The target was a phosphate ABC transporter substrate-binding protein from Pseudoalteromonas, possibly a single domain of it, and the binder was a nanobody of 114 residues.

Target sequence: MKNFTKAIFLFSFIIPTSFAQENIWVITQKLSSEIKLSKQEVRQIYLGININLTDTITSSATTLSSSHQIRSIFNAQVIGLTESRLQSYWAHMRFSGRTKPPKEYPTINSLLKHLEATKGSIGYVPADTELPDNLIVIYPEN

Starting nanobody: QVQLVETGGGLVQPGGSLRLSCTASGFTFDALFETWYRQAPGKQRELVAVIFEVLEFFNYTDSVRGRFTISRDNTKNMVYLQMNSLKPEDTAVYYCNVADDESWGQGTQVTVSS

This is the structural model for those sequences.
Amino acid sequence: MKNFTKAIFLFSFIIPTSFAQENIWVITQKLSSEIKLSKQEVRQIYLGININLTDTITSSATTLSSSHQIRSIFNAQVIGLTESRLQSYWAHMRFSGRTKPPKEYPTINSLLKHLEATKGSIGYVPADTELPDNLIVIYPEN
Amino acid sequence: QVQLVETGGGLVQPGGSLRLSCTASGFTFDALFETWYRQAPGKQRELVAVIFEVLEFFNYTDSVRGRFTISRDNTKNMVYLQMNSLKPEDTAVYYCNVADDESWGQGTQVTVSS
């Protein structure tokens, strides 16, 4: 009954998950100088290390709600952590006193509105997202 | 269950150095990061340093940045804290921890005094 096994096998590979993982932009407000961040610098920001974007503007991370599919893709692709490991990290960091997880927004549109209003705020969207004129892509560096 | 043993503390003069070691046994496959905390008398335990070695991520509290270095030896399952340019305010019991583990060792006392 070779056909039953092959039919099950063929049905299971309809899931093209790998291409979605390459398509995340990290974005911020346009500032006085061009800003590009390495993957490591984005990781540092999202794990609670402030980085000076300019002499006067310090990064602040934003994220989508924990149920949002784009958050899972961003965490895996850019940060390198599953959601559970990221939550474990932040639970542990509560003893440090001042380090807090990124502020959550329920939708891409609400995240974009915050980024437009707040200098130094950093967020992420799917690549190909139509961006307001005052937002720029800072990762990938390409 | 993870078991933690901290060593390397002692009495040192200001400006001196110490190297703390932490041995962890009883593996957790989900634990990707290790930390050093310290607790001075009457104060809350505070984060000193964190390492996510696989991500090449290191973080320090501001008061120790540039003076302390966290590192890991994967072959020995050991975590280190190199402490240079020690100050009296670094006096505390130092604890290591692996992520999400409720277990704490006894810690190692660091005393910096002239």
């Amino acid at each position: 009954m070779k056909n039953f096994t092959k039919a099950i096998f063929l049905f299971s590979f309809i899931i093209p998950t790998s291409f979605a993982q390459e398509n995340i932009w990290v974005i911020t407000q346009k500032l006085s100088s061009e800003i590009k961040l390495s993957k490591q610098e984005v990781r540092q920001i999202y794990l609670g290390i402030n980085i000076n974007l300019t002499d006067t503007i310090t990064s602040s991370a934003t994220t989508l709600s924990s149920s949002h599919q784009i958050r899972s893709i961003f965490n895996a692709q850019v940060i390198g952590l599953t959601e559970s490991r990221l939550q474990s990290y932040w639970a542990h960091m509560r003893f440090s006193g001042r380090t807090k997880p990124p502020k959550e927004y329920p939708t891409i549109n609400s995240l974009l509105k915050h980024l437009e209003a707040t200098k130094g705020s950093i967020g992420y969207v799917p690549a190909d997202t139509e961006l307001p004129d005052n937002l720029i892509v800072i990762y990938p560096e390409n | 269950q993870v078991q933690l043993v901290e060593t390397g503390g002692g009495l040192v003069q200001p400006g001196g150095s110490l190297r703390l070691s932490c041995t962890a046994s009883g593996f957790t496959f989900d634990a990707l990061f290790e930390t050093w905390y310290r607790q001075a008398p009457g104060k809350q335990r505070e984060l000193v340093a964190v390492i996510f070695e696989v991500l090449e991520f290191f973080n320090y509290t501001d008061s120790v940045r540039g003076r302390f270095t966290i590192s890991r030896d994967n072959t020995k399952n050991m975590v280190y804290l190199q402490m240079n340019s020690l100050k009296p305010e670094d006096t505390a019991v130092y604890y290591c921890n692996v992520a999400d583990d409720e277990s704490w060792g006894q810690g190692t006392q660091v005393t910096v005094s002239s």

The site on the target comprised the helical residues Gln40, Arg43, Gln44, Leu47, Ile79, Arg85, Ser88, Tyr89, His92, Met93 and Phe95, and the loop residues Ile49, Gly80, Leu81, Ser96, Arg98 and Thr99. Residues were numbered sequentially along each chain, without an antibody numbering scheme. All structures and binding outcomes were computed, and none was measured. Each mutant was made by swapping binder residues in the best design so far, called the reference, and was compared with it.

With A99L in CDR3, the binder was predicted to grip the target less well. Binder Ala99 had only grazed target Ser88 and His92, and the leucine mutant could not be placed on the target with confidence. A branched side chain may have needed more room than this position offered. The starting design remained the reference.

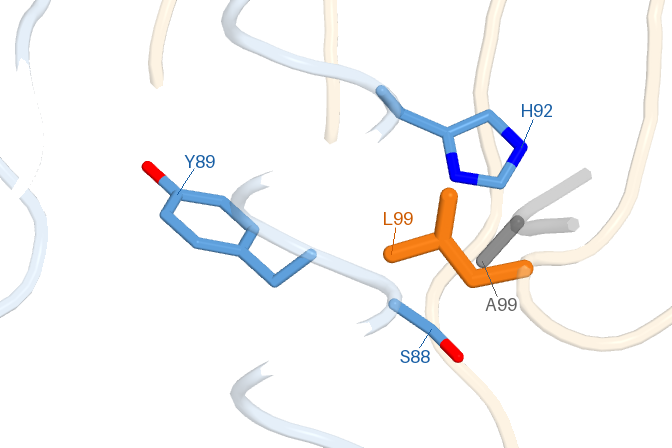
The A99L swap beside target Ser88, Tyr89 and His92, with the old side chain in gray, the new one in orange and target residues in blue. These views use one predicted model apiece and draw its polar contacts as dashes; the text counts only contacts that most of the models share.

The A99R mutant was predicted to bind worse and was dropped. The alanine's light contact with target Ser88 and His92 again gave way to an unreliable pose. Since a flexible, charged side chain fared poorly just as a nonpolar one had, size was the likelier common cause.

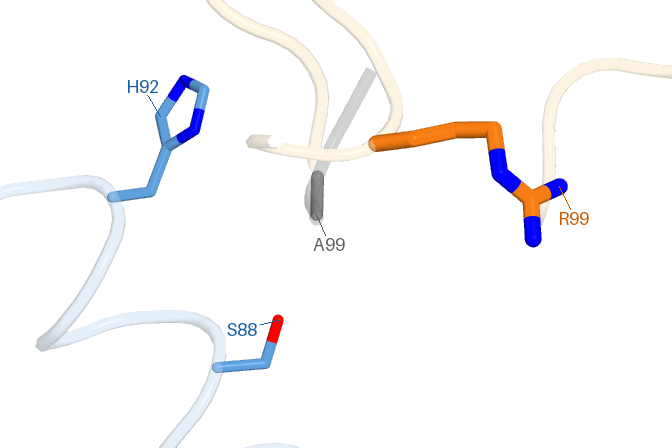
The A99R mutant laid onto the earlier design's pose, with target Ser88 and His92.

In the calculations, L32F in CDR1 appeared to boost binding. Binder Leu32 had rested against target Arg85, and Phe32 did the same. An aromatic ring offers a broad face to arginine's aliphatic stem and can attract its guanidinium group, which could explain a gain without a change of partner. This mutant became the reference.

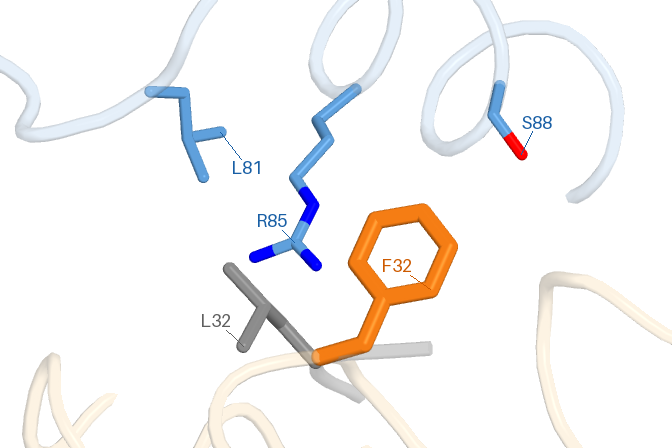
The L32F swap with target Leu81, Arg85 and Ser88.

Were the binder to take on L55W and A99N together, the predicted result would be a large loss of binding. In CDR2, binder Leu55 had lain against target Arg43 and Leu81 and made backbone hydrogen bonds with target Gln40 and Arg43, while binder Ala99 had skimmed target Ser88 and His92. The mutant had no dependable pose. Both swaps added bulk, and the earlier results at position 99 cast suspicion on the asparagine, but the effects could not be separated. Neither was kept.

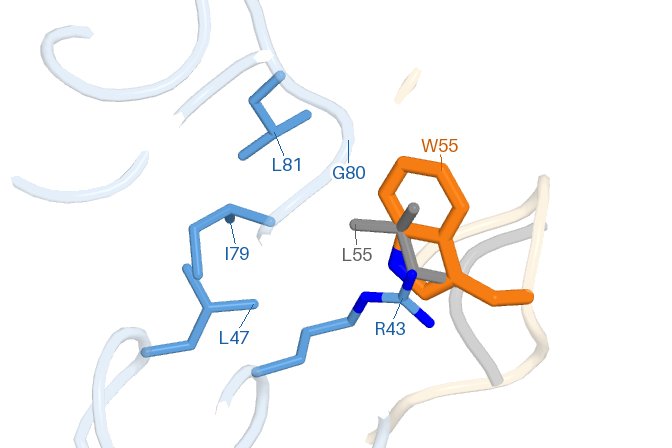
The L55W swap, from the mutant laid onto the earlier design's pose, with target Arg43, Leu47, Ile79, Gly80 and Leu81.

Carrying V50A in CDR2, the modelled complex appeared far less stable than that of the reference. Binder Val50 had been seated against target Met93, and with alanine the placement of the binder became uncertain. Removing the valine's methyl groups probably left a gap in a nonpolar part of the interface. Valine was retained.

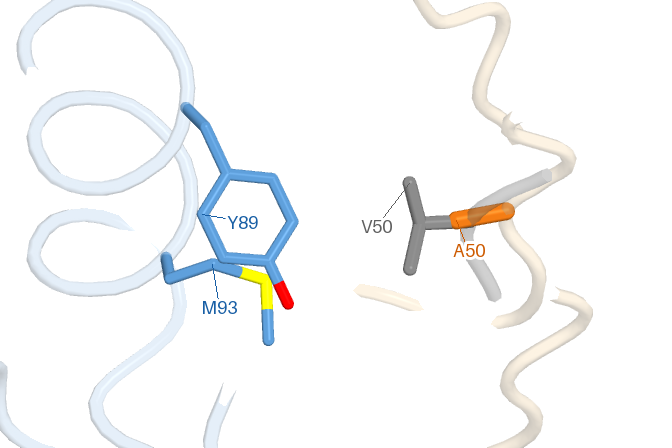
The V50A swap with target Tyr89 and Met93.

With E56S and F58L, both in CDR2, the binder was expected to grip the target about as well as before. Binder Ser56 preserved the backbone hydrogen bond that Glu56 had made with target Gln40, and binder Leu58 brushed target Ile49 as Phe58 had. A main-chain bond and a glancing contact would be expected to depend little on the side chain. The reference was unchanged.

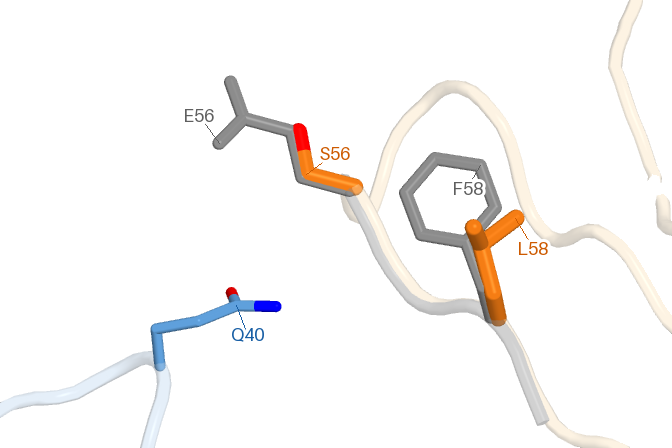
The E56S and F58L swaps with target Gln40.

The V50I mutant brought no predicted gain and no loss. Where binder Val50 had met target Met93, Ile50 leaned on target Tyr89, and binder Tyr37 gained a hydrogen bond to target His92. Read alongside the alanine result, this suggested that position 50 needed a branched nonpolar side chain and could accommodate an extra carbon without profiting from it. The swap was not carried forward.

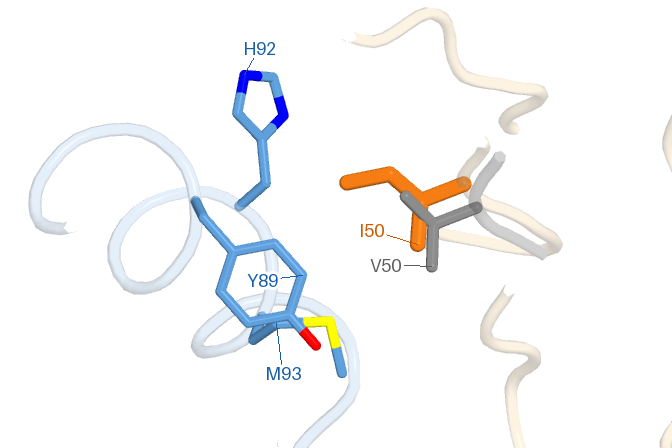
The V50I swap with target Tyr89, His92 and Met93.

According to the prediction, F57Y in CDR2 severely compromised binding. Binder Phe57 had nestled among target Gln44, Leu47, Ile49 and Tyr89, whereas the tyrosine mutant yielded no trustworthy pose. The only addition was a hydroxyl group, which may have lacked either space or a hydrogen-bonding partner in these largely nonpolar surroundings. Phenylalanine stayed.

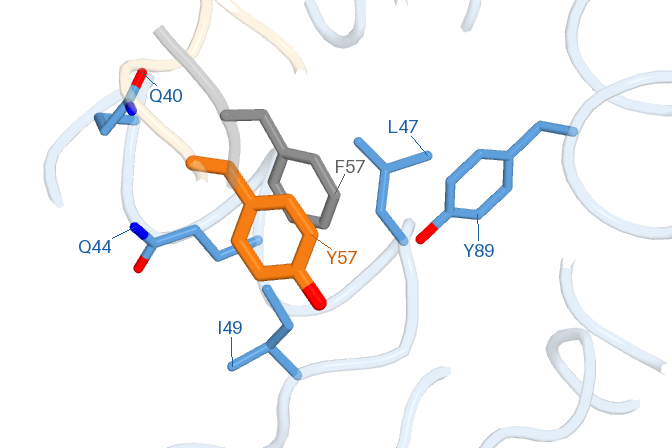
The F57Y swap with target Gln40, Gln44, Leu47, Ile49 and Tyr89.

Were the binder to acquire F52I and F58W in CDR2, the computed result would be an improvement in binding. Binder Phe52 had contacted target Leu81 and Tyr89, and Ile52 kept only Tyr89. Binder Trp58 touched target Ile49 as lightly as Phe58 had. These contacts did not explain the gain, and neither swap could be credited alone. Both entered the reference, joining L32F.

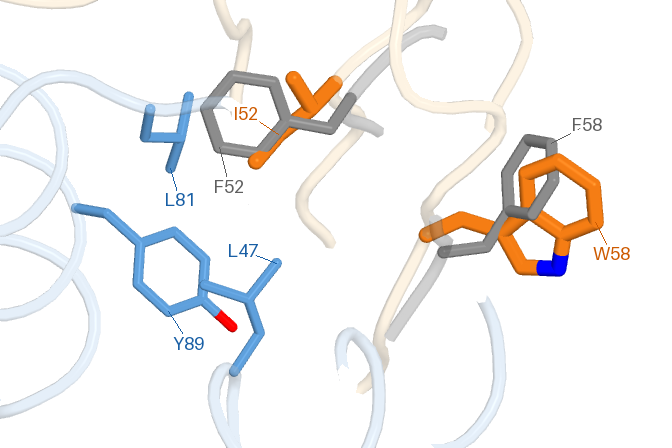
The F52I and F58W swaps with target Leu47, Leu81 and Tyr89.

Carrying V98L in CDR3, the predicted complex appeared about as stable as that of the reference. Binder Val98 had been in marginal contact with target His92, and Leu98 made no consistent contact with the target. Nearby, binder Ala99 gained a backbone hydrogen bond to target His92, while binder Asp100 lost its hydrogen bond to target Ser88. These changes may have offset each other, and the swap was left out.

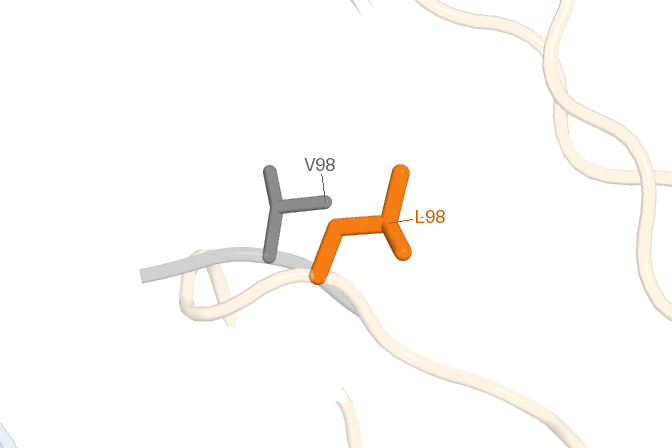
The V98L swap, with no target residue close enough to be drawn.

With F33M in CDR1, the binder was predicted to grip the target far better. Binder Phe33 had pressed against target Ser88, Tyr89 and His92, and Met33 retained Tyr89 and His92. New hydrogen bonds appeared elsewhere: between the backbones of binder Leu47 and target Phe95, from binder Asn59 to target Tyr89, and from binder Thr61 to the backbone of target Ser96. Binder Ile52 lost its packing against target Tyr89. Replacing a rigid ring with a slimmer, flexible chain may have let the nanobody settle so that its framework engaged the target more closely. This mutant became the reference.

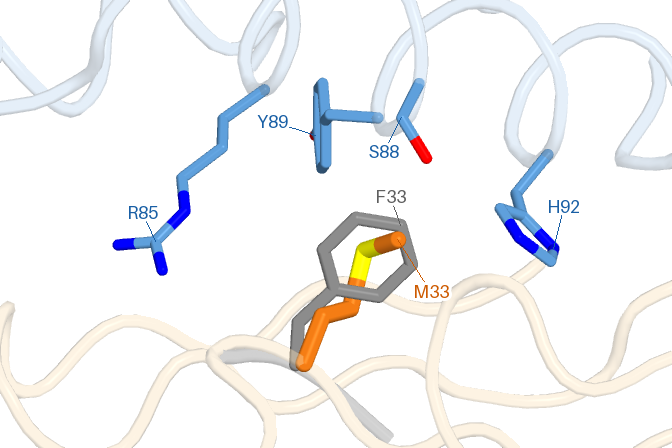
The F33M swap with target Arg85, Ser88, Tyr89 and His92.

The F32N mutant was computed to bind worse and was set aside. In the reference, binder Phe32 now lay against both Leu81 and Arg85 of the target. Asn32 scarcely reached Arg85, and the neighbouring binder Met33 lost its packing against target His92. A short polar amide seemed unable to cover the surface that the ring had occupied.

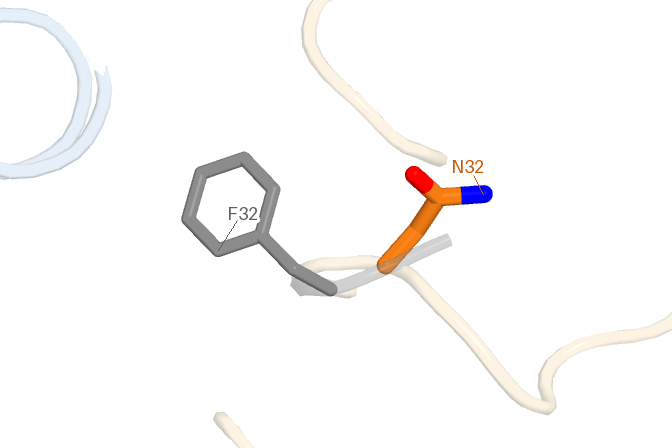
The F32N swap, with the old binder laid onto the new pose and no target residue close enough to be drawn.

In the modelling, F32S appeared to weaken binding. Binder Ser32 made only a faint contact with target Arg85 and gave up the packing against target Leu81. Together with the asparagine mutant and the earlier gain over leucine, this pointed to a preference for a large, preferably aromatic side chain. Phe32 was kept.

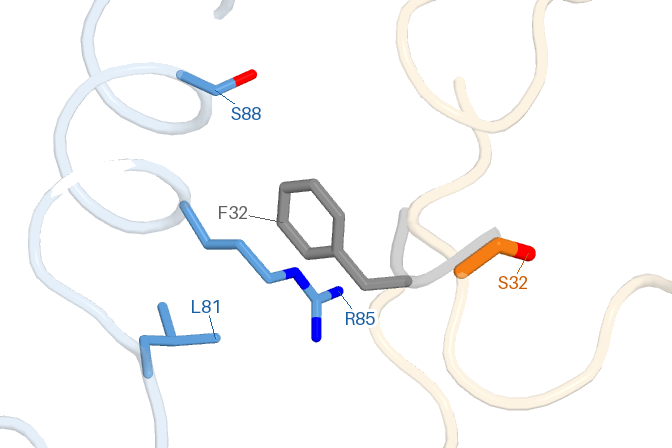
The F32S swap with target Leu81, Arg85 and Ser88.

Were F32E and D100H introduced together, the expected result would be a large loss of binding. Binder Glu32 formed a salt bridge with target Arg85 in place of the ring's packing against target Leu81 and Arg85. In CDR3, binder Asp100 had only skirted target Ser88, and His100 made no lasting contact. The loss could not be assigned to either swap, but the salt bridge did not rescue the pair, perhaps because charged groups pay a price for shedding water. Both swaps were discarded.

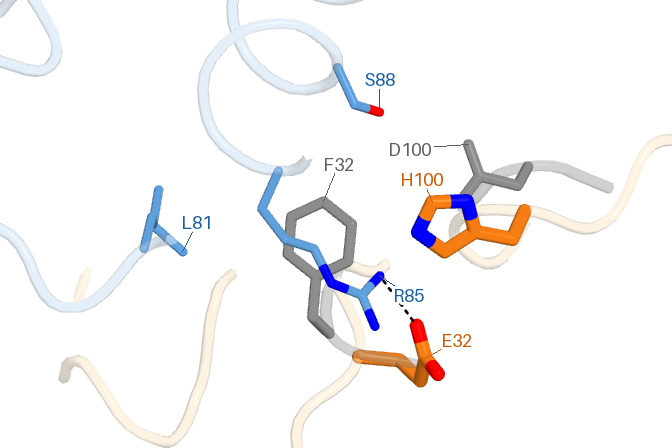
The F32E and D100H swaps with target Leu81, Arg85 and Ser88.

Carrying L55F, the modelled complex appeared less stable than that of the reference. Like Leu55, binder Phe55 lay against target Arg43, Gly80 and Leu81 and kept a backbone hydrogen bond with target Gln40, but the one with target Arg43 was lost. Binder Glu56 also lost its backbone bond to target Gln40, and binder Arg65 came close to the like charge of target Arg98. The larger ring probably displaced CDR2, a reading compatible with the earlier mutant containing Trp55. Leucine was retained.

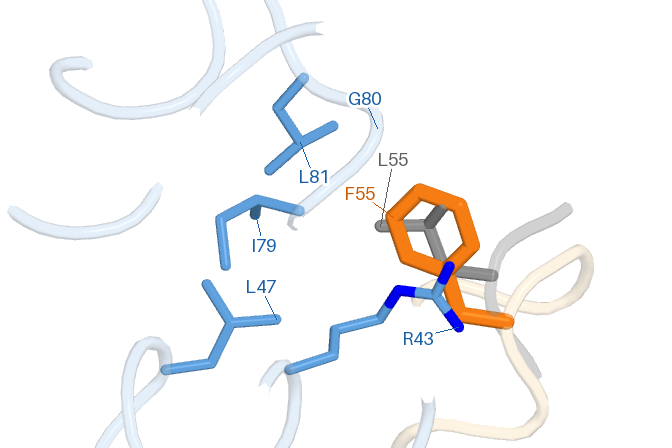
The L55F swap with target Arg43, Leu47, Ile79, Gly80 and Leu81.

The best design overall was the F33M mutant, which also carried L32F, F52I and F58W. It was predicted to bind far better than the starting nanobody, and its interface was modelled with confidence.

Final nanobody: QVQLVETGGGLVQPGGSLRLSCTASGFTFDAFMETWYRQAPGKQRELVAVIIEVLEFWNYTDSVRGRFTISRDNTKNMVYLQMNSLKPEDTAVYYCNVADDESWGQGTQVTVSS

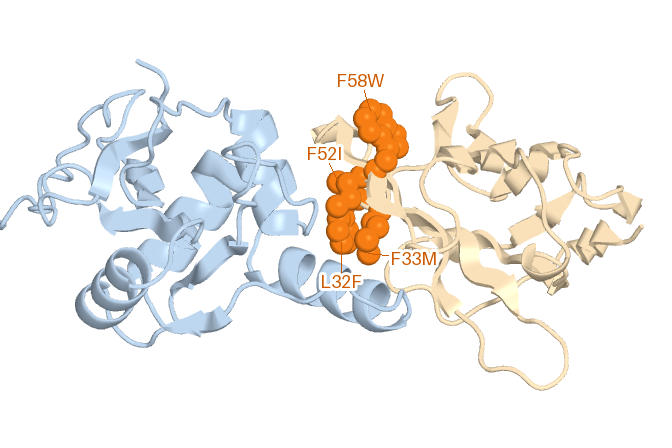
The whole final complex, with the target in pale blue, the binder in pale orange and the side chains that differ from the start as orange spheres.

Against this target, the predictions favored a mostly nonpolar binder surface with closely matched side-chain sizes. In CDR1, they favored phenylalanine at position 32 over target Leu81 and Arg85, and methionine rather than phenylalanine at 33 against target Tyr89 and His92. In CDR2, they favored valine or isoleucine at 50 near target Tyr89 and Met93, leucine at 55 against target Arg43, Gly80 and Leu81, and phenylalanine at 57 among target Gln44, Leu47, Ile49 and Tyr89. Ile52 and Trp58 were favored only as a pair, while binder positions 56 and 98 appeared tolerant of the swaps tried.

Other binder residues supported the final model but were never varied. Thr35 and Tyr37 met target His92, Leu47 lay along target Met93, Phe95 and Ser96, Asn59 and Thr61 hydrogen-bonded to target Tyr89 and Ser96 respectively, and Asp62 formed a salt bridge with target Arg98. The predictions argued against small polar residues at binder position 32, alanine at 50, an aromatic ring at 55, a hydroxyl on the ring at 57, and the larger side chains tried in place of Ala99.